Student: What surface of the target does the binder cover?

Tutor: Mostly a face of strands, with neighboring loops and the edge of a helix, on the large ribosomal subunit protein uL18 from Dictyoglomus turgidum. The binder is a nanobody.

Student: Here is the target: MIIKRSRKELRRIRHLRIRKKITGTPERPRLAVYKSLRYIYAQIIDDTKGHTLVAASSLEKELRSQLKSTKNIEAAKLVGEVIAKRALEKGIKRVVFDRGGFLYHGKVKALADSARAAGLEF

And the starting nanobody, numbered sequentially rather than by an antibody scheme: QVQLVESGGGLVQAGGSLRLSCAASGITFDGYMLAWYRQDPGKQRALVARIFPDDDAQYDDSVKGRFTISRDNAKNTVHLQMNSLKPEDTAVYYCNAQSTSGADQYWGQGTQVTVSS

Predicted complex (target, then binder):
């Protein structure tokens, strides 16, 4: 007998796991992704100190000038590339990716894939 | 040189309201991601609410509909209106500001909120 879990039940299980799981350290800081109404943001965080080590966002003038939209897949790819480049310049090679309470797809996946392609390991 | 100073905490009965305020010196909040976190003794700080530079606001599920985050860039402040308070909301509340393009992150010293039954 195969029992499928509902979409609501699966979402609840993901939220419980994520709330408990993801902590960044100096050796492997946390790559966090945020999305607002208009922008995409990425940060690499040392959770032991509550300290952001590197940040990038499509709000930045330099990135915004390269984009037609600041919240689409292309914006996510650019933010991912830039956060990875900045991290590597500071000697940060390995991170733990924080998917938050959301599914790993779309813009979040695009950002992560772009960051990996640029040299971040996770 | 940068300071975030919280105010508005205190003791309140369940069902009551409090308004927390956080004022910044040494930076302007324009372009910052601002947040309120809370911490129970012996636990990690947990996000309560965040407001983005485009004024999009996002909340932890436990406070949705009861708490409202807002920012006033002209006065360089961020606020948390807390309504329908419960004993479970008892915690130290911290103001947080994160740069969206640099490494700057700042924390306040925290303000105690105690909700009695």
């Amino acid at each position: 007998m195969i029992i499928k879990r509902s979409r609501k039940e699966l979402r609840r299980i993901r939220h419980l796991r994520i709330r408990k799981k993801i902590t960044g350290t100096p050796e492997r800081p946390r790559l966090a992704v945020y999305k607002s109404l208009r922008y995409i943001y990425a940060q690499i965080i040392d959770d032991t100190k509550g300290h952001t080590l590197v940040a990038a966002s499509s709000l930045e003038k330099e990135l915004r000038s390269q984009l037609k939209s600041t919240k689409n897949i292309e914006a996510a790819k650019l933010v991912g590339e830039v956060i990875a480049k900045r991290a590597l310049e500071k000697g940060i090679k390995r991170v733990v990716f924080d998917r938050g309470g959301f599914l790993y797809h779309g813009k979040v996946k695009a950002l992560a894939d772009s960051a990996r392609a640029a040299g971040l390991e996770f | 040189q940068v300071q975030l100073v919280e105010s508005g905490g205190g003791l309140v009965q369940a069902g009551g309201s409090l308004r927390l305020s956080c004022a910044a010196s040494g930076i302007t909040f324009d372009g910052y991601m601002l947040a309120w976190y809370r911490q129970d003794p012996g636990k990690q700080r947990a996000l309560v609410a965040r407001i983005f530079p485009d004024d999009d606001a996002q909340y932890d599920d436990s406070v949705k509909g009861r708490f409202t985050i807002s920012r006033d860039n002209a006065k360089n402040t961020v606020h948390l209106q807390m309504n329908s308070l419960k004993p479970e909301d008892t915690a130290v509340y911290y103001c947080n500001a994160q740069s969206t393009s640099g490494a700057d992150q700042y924390w306040g010293q925290g303000t105690q909120v105690t909700v009695s039954s």

Tutor: Every structure and outcome here is a computed prediction, with no binding measured.

Student: We begin with Arg50→Gln and Pro53→Ser in CDR2. Arg50 rests against target Tyr34, and Pro53 against Tyr41 and Leu59. What happens?

Tutor: The variant ranks far lower than the start. Gln50 still meets Tyr34, but Ser53 only grazes the proline's partners. Losing that nonpolar ring may be costly, though the substitutions aren't separated here.

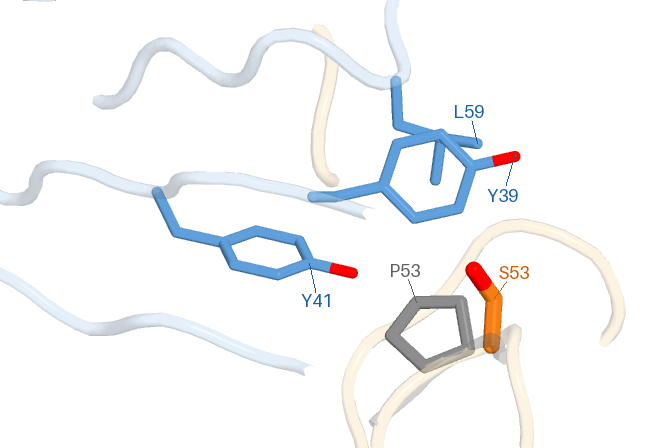
Pro53→Ser beside target Tyr39, Tyr41 and Leu59, with the old side chain gray, the new one orange and target residues blue. In every panel, a dashed line is a polar contact in that particular model; the discussion ignores those that don't recur across predictions.

Student: What about Asp56→Leu with Ser99→Tyr? Asp56 touches target Ser36 and Leu37, hydrogen bonding to the latter's backbone. In CDR3, Ser99's backbone bonds to target Gln43.

Tutor: Predicted affinity is much lower. Leu56 keeps only Ser36, and Tyr99 just brushes Ala55. Binder Asp54 also loses its bond to Leu37, suggesting a disturbed polar network.

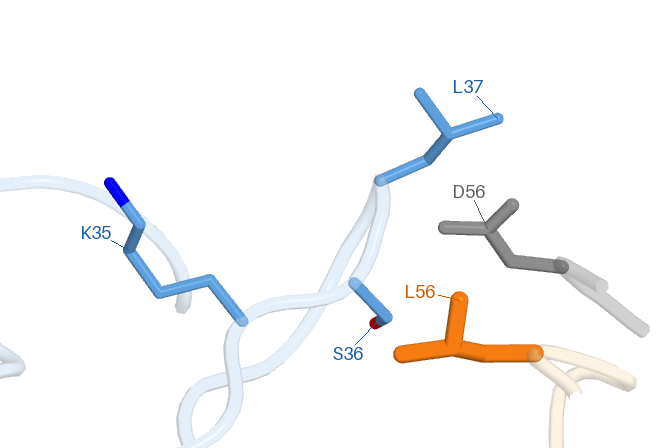
Asp56→Leu near target Lys35, Ser36 and Leu37.

Student: And Asp56→Leu paired with Ala103→Leu, where the CDR3 alanine lightly touches target Thr52, Leu53 and Lys90?

Tutor: This is predicted to impair binding greatly. Leu56 has no steady contact, and Leu103 only skims Lys90. Leucine's side chain cannot hydrogen bond, so Asp56→Leu is a suspect in both variants, but it never appears alone.

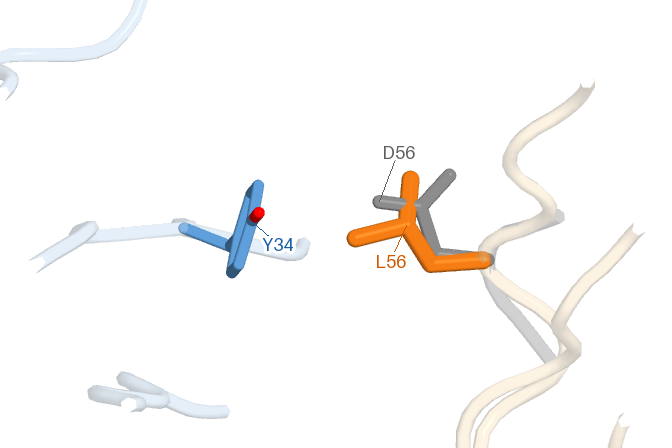
Asp56→Leu with target Tyr34, the old binder overlaid on the new pose.

Student: Next come Ser99→Arg and Thr100→Val. Ser99 has that bond to Gln43, while Thr100 lies against target Tyr41 and bonds to Ser57 through its own backbone.

Tutor: The variant ranks higher and becomes the running best. Val100 nestles against Tyr41 and Ser57, while Arg99 hardly reaches Ala55. Binder Gln105 and Trp107 lose hydrogen bonds to Thr52 and Gly50, respectively. Replacing threonine's hydroxyl with a methyl may suit the tyrosine ring, but either substitution could be responsible.

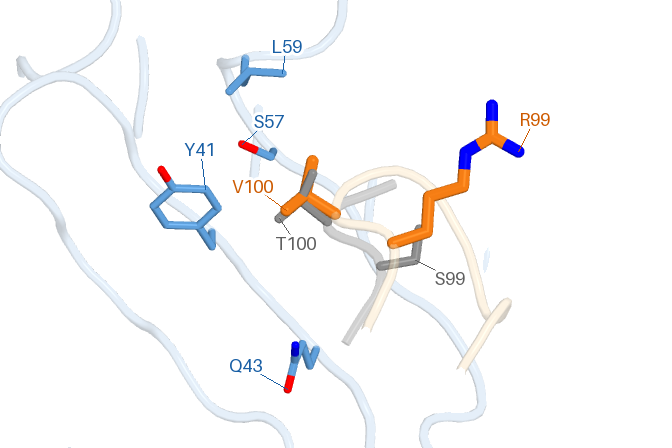
Thr100→Val and Ser99→Arg with target Tyr41, Gln43, Ser57 and Leu59.

Student: From there, what do Val100→Leu and Ser101→Asn do? Val100 has the contacts you just described, and Ser101 touches target Glu60.

Tutor: They are predicted to destabilize the complex severely. The pose shifts: Leu100 meets Tyr34, Tyr41 and Gln43, Asn101 leaves Glu60, and binder Met33 and Pro53 come off Tyr41. Perhaps the larger side chains don't fit the original arrangement.

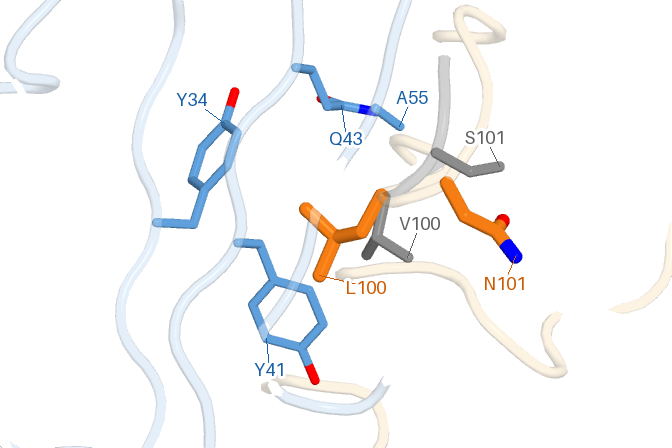
Val100→Leu and Ser101→Asn with target Tyr34, Tyr41, Gln43 and Ala55, the old binder overlaid on the new pose.

Student: How about Asp55→Gly, at a CDR2 position with no steady target contact?

Tutor: Predicted affinity is about the same, so the running best stays. Glycine makes no lasting contact either, and this side chain seems dispensable.

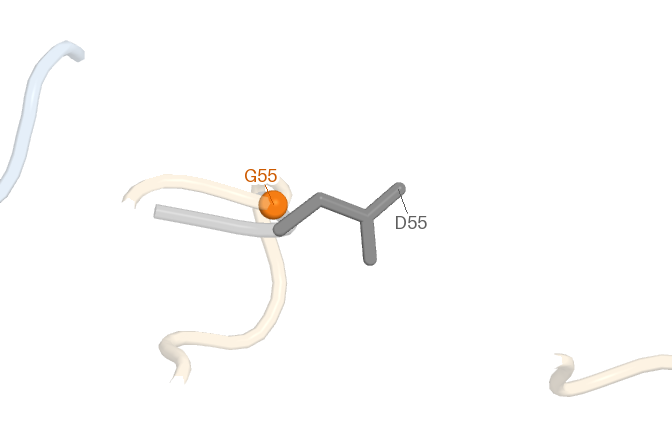
Asp55→Gly, with no target residue close enough to draw.

Student: Phe52, in CDR2, sits against target Tyr34, Ser36 and Tyr41. What does Phe52→Leu do?

Tutor: It is predicted to weaken binding sharply. Leu52 keeps Ser36 and Tyr41 but misses Tyr34, and binder Asp54 loses its bonds to the backbone of Leu37 and Arg38. The ring probably both spans the tyrosines and helps position its own loop.

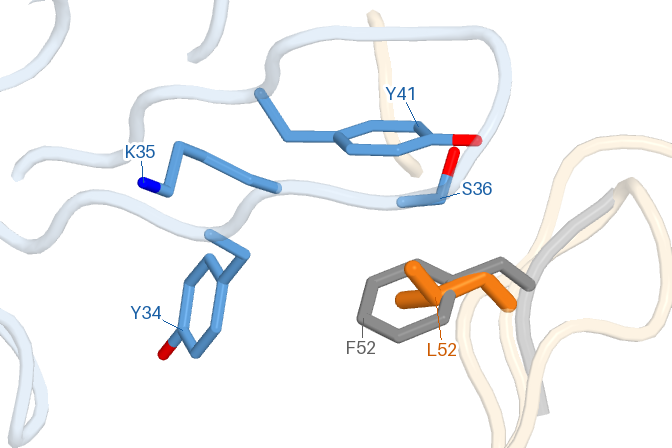
Phe52→Leu among target Tyr34, Lys35, Ser36 and Tyr41.

Student: Now Pro53→Ile with Gln105→Asn. Pro53 contacts target Tyr41 and Leu59, and Gln105, in CDR3, bonds to the backbone of target Gly50.

Tutor: The pair ranks far lower. Asn105 keeps that bond and adds one to Thr52, but Ile53 only grazes Tyr39 and Tyr41, and binder Met33 loses Tyr41. Polar and nonpolar replacements both sit loosely at 53, hinting that proline's shape matters, although neither comes alone.

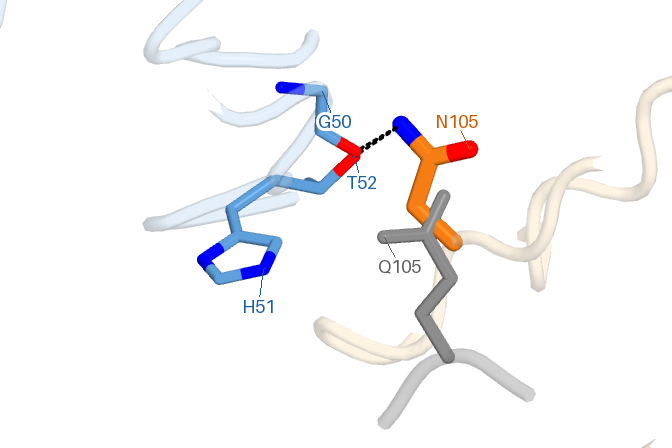
Gln105→Asn beside target Gly50, His51 and Thr52.

Student: Suppose Met33→Ile joins Phe52→Leu. Met33, in CDR1, leans on target Tyr41, which Phe52 touches along with Tyr34 and Ser36.

Tutor: Predicted affinity is far lower. No reliable pose emerges, so there are no new contacts to interpret. Phe52→Leu is damaging by itself, leaving isoleucine's role unknown.

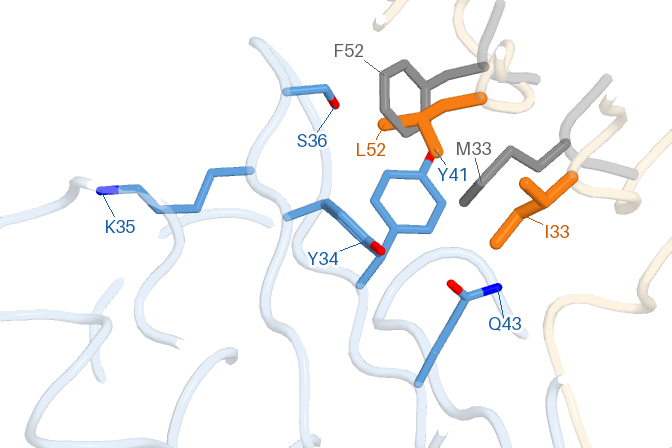
Phe52→Leu and Met33→Ile with target Tyr34, Lys35, Ser36, Tyr41 and Gln43.

Student: And Phe52→Val with Ser101→Lys, changing that same ring and the serine against target Glu60?

Tutor: Together they are predicted to impair binding heavily. Val52 touches both tyrosines but loses Ser36, and binder Asp54 and Asp56 lose their bonds to Leu37. Lys101 keeps Glu60 and forms a salt bridge with target Glu62, yet lies near the positive Arg86. Repulsion there could add to the cost of losing the ring.

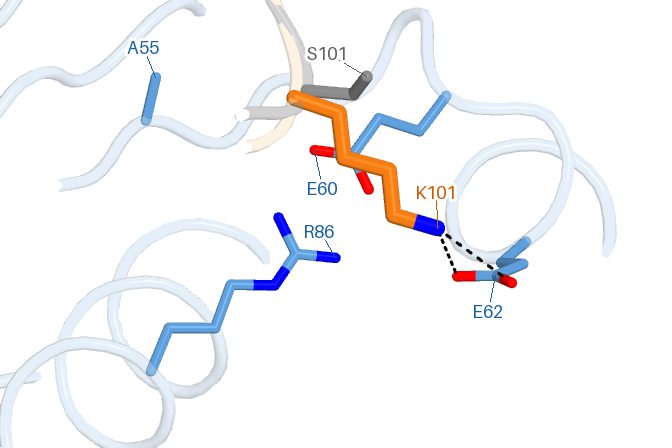
Ser101→Lys near target Ala55, Glu60, Glu62 and Arg86.

Student: Gln98, in CDR3, touches and hydrogen bonds to target Thr52. What follows from Gln98→Gly?

Tutor: The variant ranks about level and isn't kept. Gly98 has no steady contact, but binder Gln105 bonds to Thr52 and the backbone of binder Arg45 bonds to target Lys21, which may compensate.

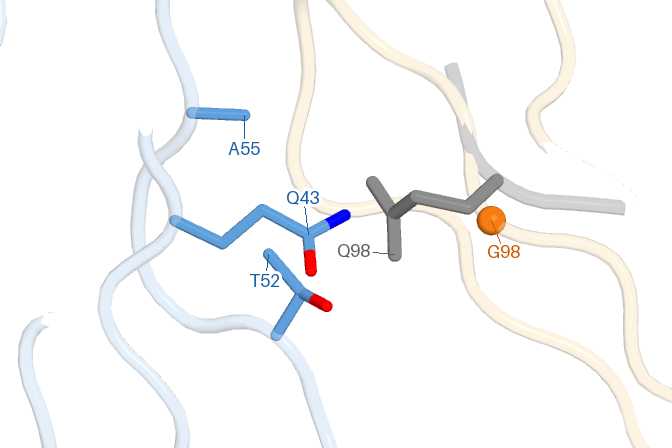
Gln98→Gly near target Gln43, Thr52 and Ala55.

Student: What about Asp54→Leu? This CDR2 aspartate bonds to target Ser36 and the backbone of Leu37 and Arg38, and lies against Arg38 and Tyr39.

Tutor: It is predicted to destabilize the complex greatly. Leu54 bonds only through its own backbone, to Arg38. Binder Asp55 steps in at Ser36 and Arg38, apparently without making up the loss. A carboxylate can accept hydrogen bonds from backbone amides in a way leucine's side chain cannot, which likely explains the drop.

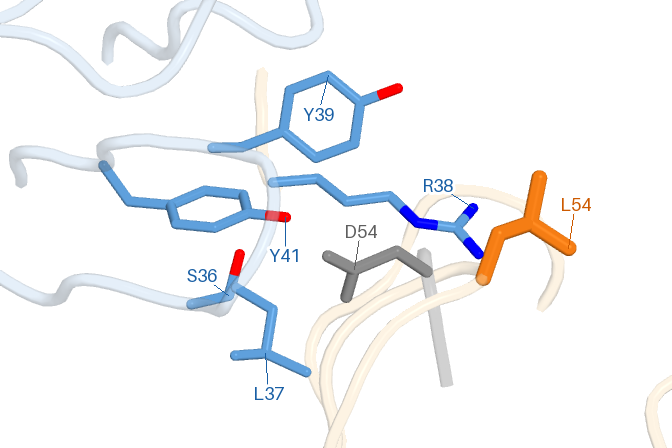
Asp54→Leu with target Ser36, Leu37, Arg38, Tyr39 and Tyr41.

Student: How does Gln105→Leu fare, given the glutamine's bond to the backbone of target Gly50?

Tutor: It ranks lower. Leu105 rests on Gly50 without that bond, and binder Gln98 loses its bond to Thr52. This edge of the site seems to prefer a polar side chain.

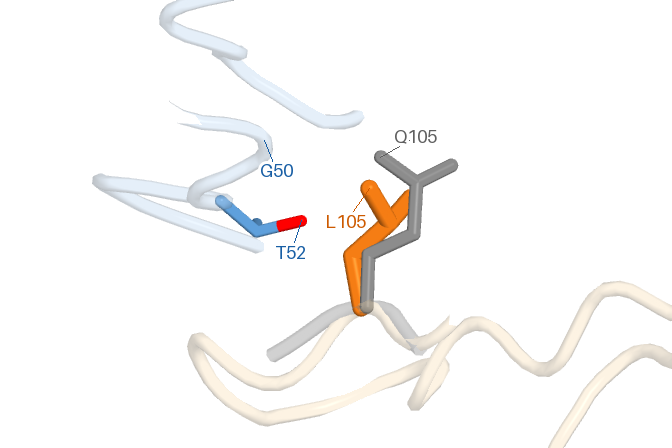
Gln105→Leu near target Gly50 and Thr52, the old binder overlaid on the new pose.

Student: Then Phe52→Trp, putting a larger ring where phenylalanine meets target Tyr34, Ser36 and Tyr41?

Tutor: Predicted affinity is much lower. Trp52 reaches both tyrosines but not Ser36. Binder Met33 loses Tyr41, Arg50 loses Tyr34, and Asp54 loses its bond to Leu37. Being aromatic is apparently not enough, and the extra bulk may displace its neighbors.

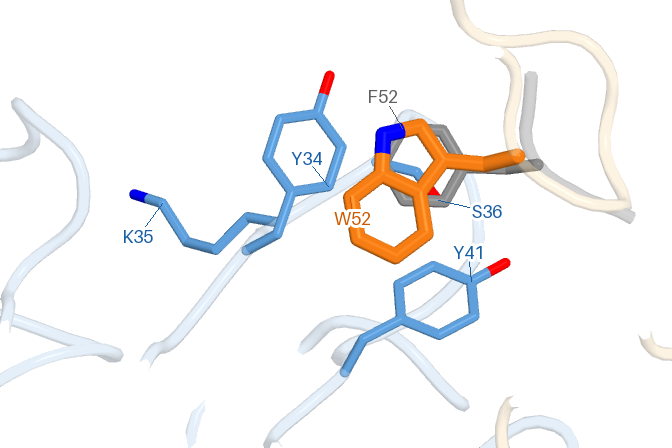
Phe52→Trp among target Tyr34, Lys35, Ser36 and Tyr41.

Student: Gly102, in CDR3, makes only slight contact with target Ala55. What does Gly102→Thr do?

Tutor: It is predicted to strengthen binding, and this variant becomes the running best. Thr102 only brushes Thr52 and Ala55, so contacts don't explain the gain. A branched residue might make the loop less flexible, but that is conjecture.

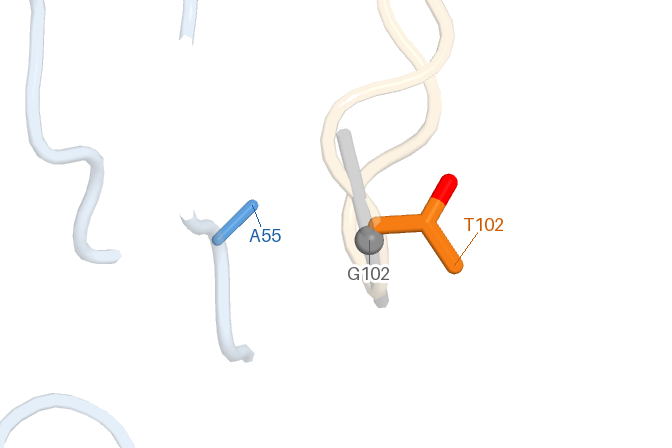
Gly102→Thr beside target Ala55.

Student: On that design, what about Phe52→Lys, again at the ring touching target Tyr34, Ser36 and Tyr41?

Tutor: The variant ranks far lower. Lys52 keeps Ser36 and Tyr41 but loses Tyr34. Like leucine, valine and tryptophan, it misses one of phenylalanine's partners, which suggests a demand for a particular shape.

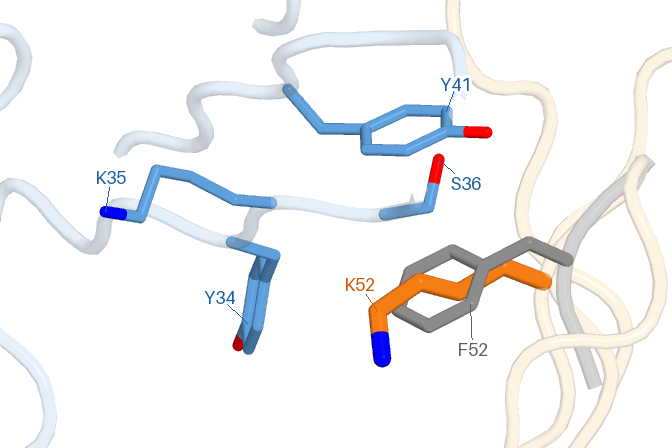
Phe52→Lys among target Tyr34, Lys35, Ser36 and Tyr41.

Student: Gln58, in CDR2, hydrogen bonds to the backbone of target Lys35. How does Gln58→His compare?

Tutor: Predicted affinity is essentially unchanged, and the running best stands. His58 merely grazes Lys35, so the bond probably contributes little.

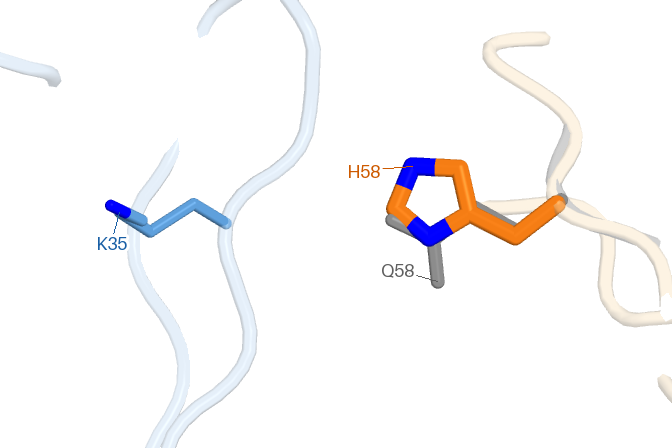
Gln58→His beside target Lys35.

Student: And Arg50→Thr, where the arginine rests against target Tyr34?

Tutor: It ranks about the same and isn't carried forward. Thr50 has no steady contact, while binder Gln105 gains a bond to Thr52. Arg50 appears replaceable, which makes Pro53→Ser the likelier cause of the first variant's drop.

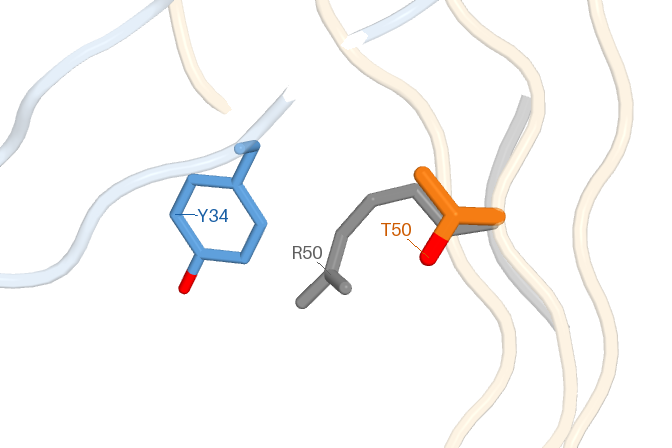
Arg50→Thr beside target Tyr34.

Student: Which design is best overall?

Tutor: The one carrying Ser99→Arg, Thr100→Val and Gly102→Thr. It ranks far higher than the start, and its interface is predicted with confidence.

Its sequence is: QVQLVESGGGLVQAGGSLRLSCAASGITFDGYMLAWYRQDPGKQRALVARIFPDDDAQYDDSVKGRFTISRDNAKNTVHLQMNSLKPEDTAVYYCNAQRVSTADQYWGQGTQVTVSS

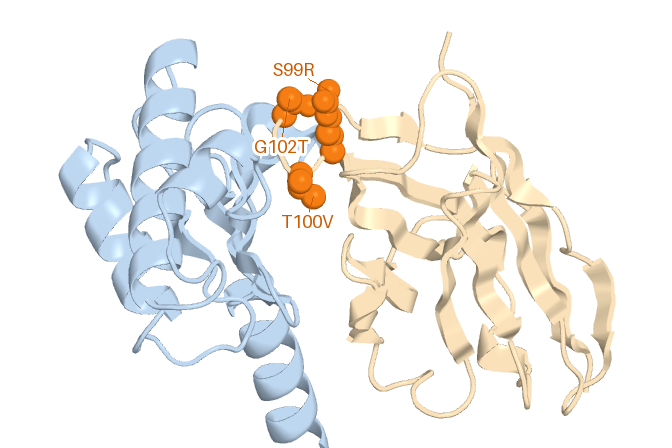
The whole final complex, with the target pale blue, the binder pale orange and side chains that differ from the start as orange spheres.

Student: So what does this target want from a binder?

Tutor: The predictions favor nonpolar cover for target Tyr34 and Tyr41, beside polar partners for the stretch from Ser36 to Arg38. The clearest preferences are binder Phe52 against the tyrosines and Asp54 bonding to that stretch. Met33, Pro53 and Asp56 support this core and look worth keeping, though they change only in pairs.

In CDR3, the predictions favor Arg99 and Val100 together, with the compact valine against Tyr41, along with threonine at 102 and a hydrogen bonding side chain at 105 for target Gly50. Binder positions 50, 55, 58 and 98 each tolerate the lone substitution tried there.

They argue against a smaller, larger or charged residue at 52 and against leucine at 54 or 105. More tentatively, they also disfavor leucine at 56, added bulk at 100 and 101, and a positive charge near target Arg86.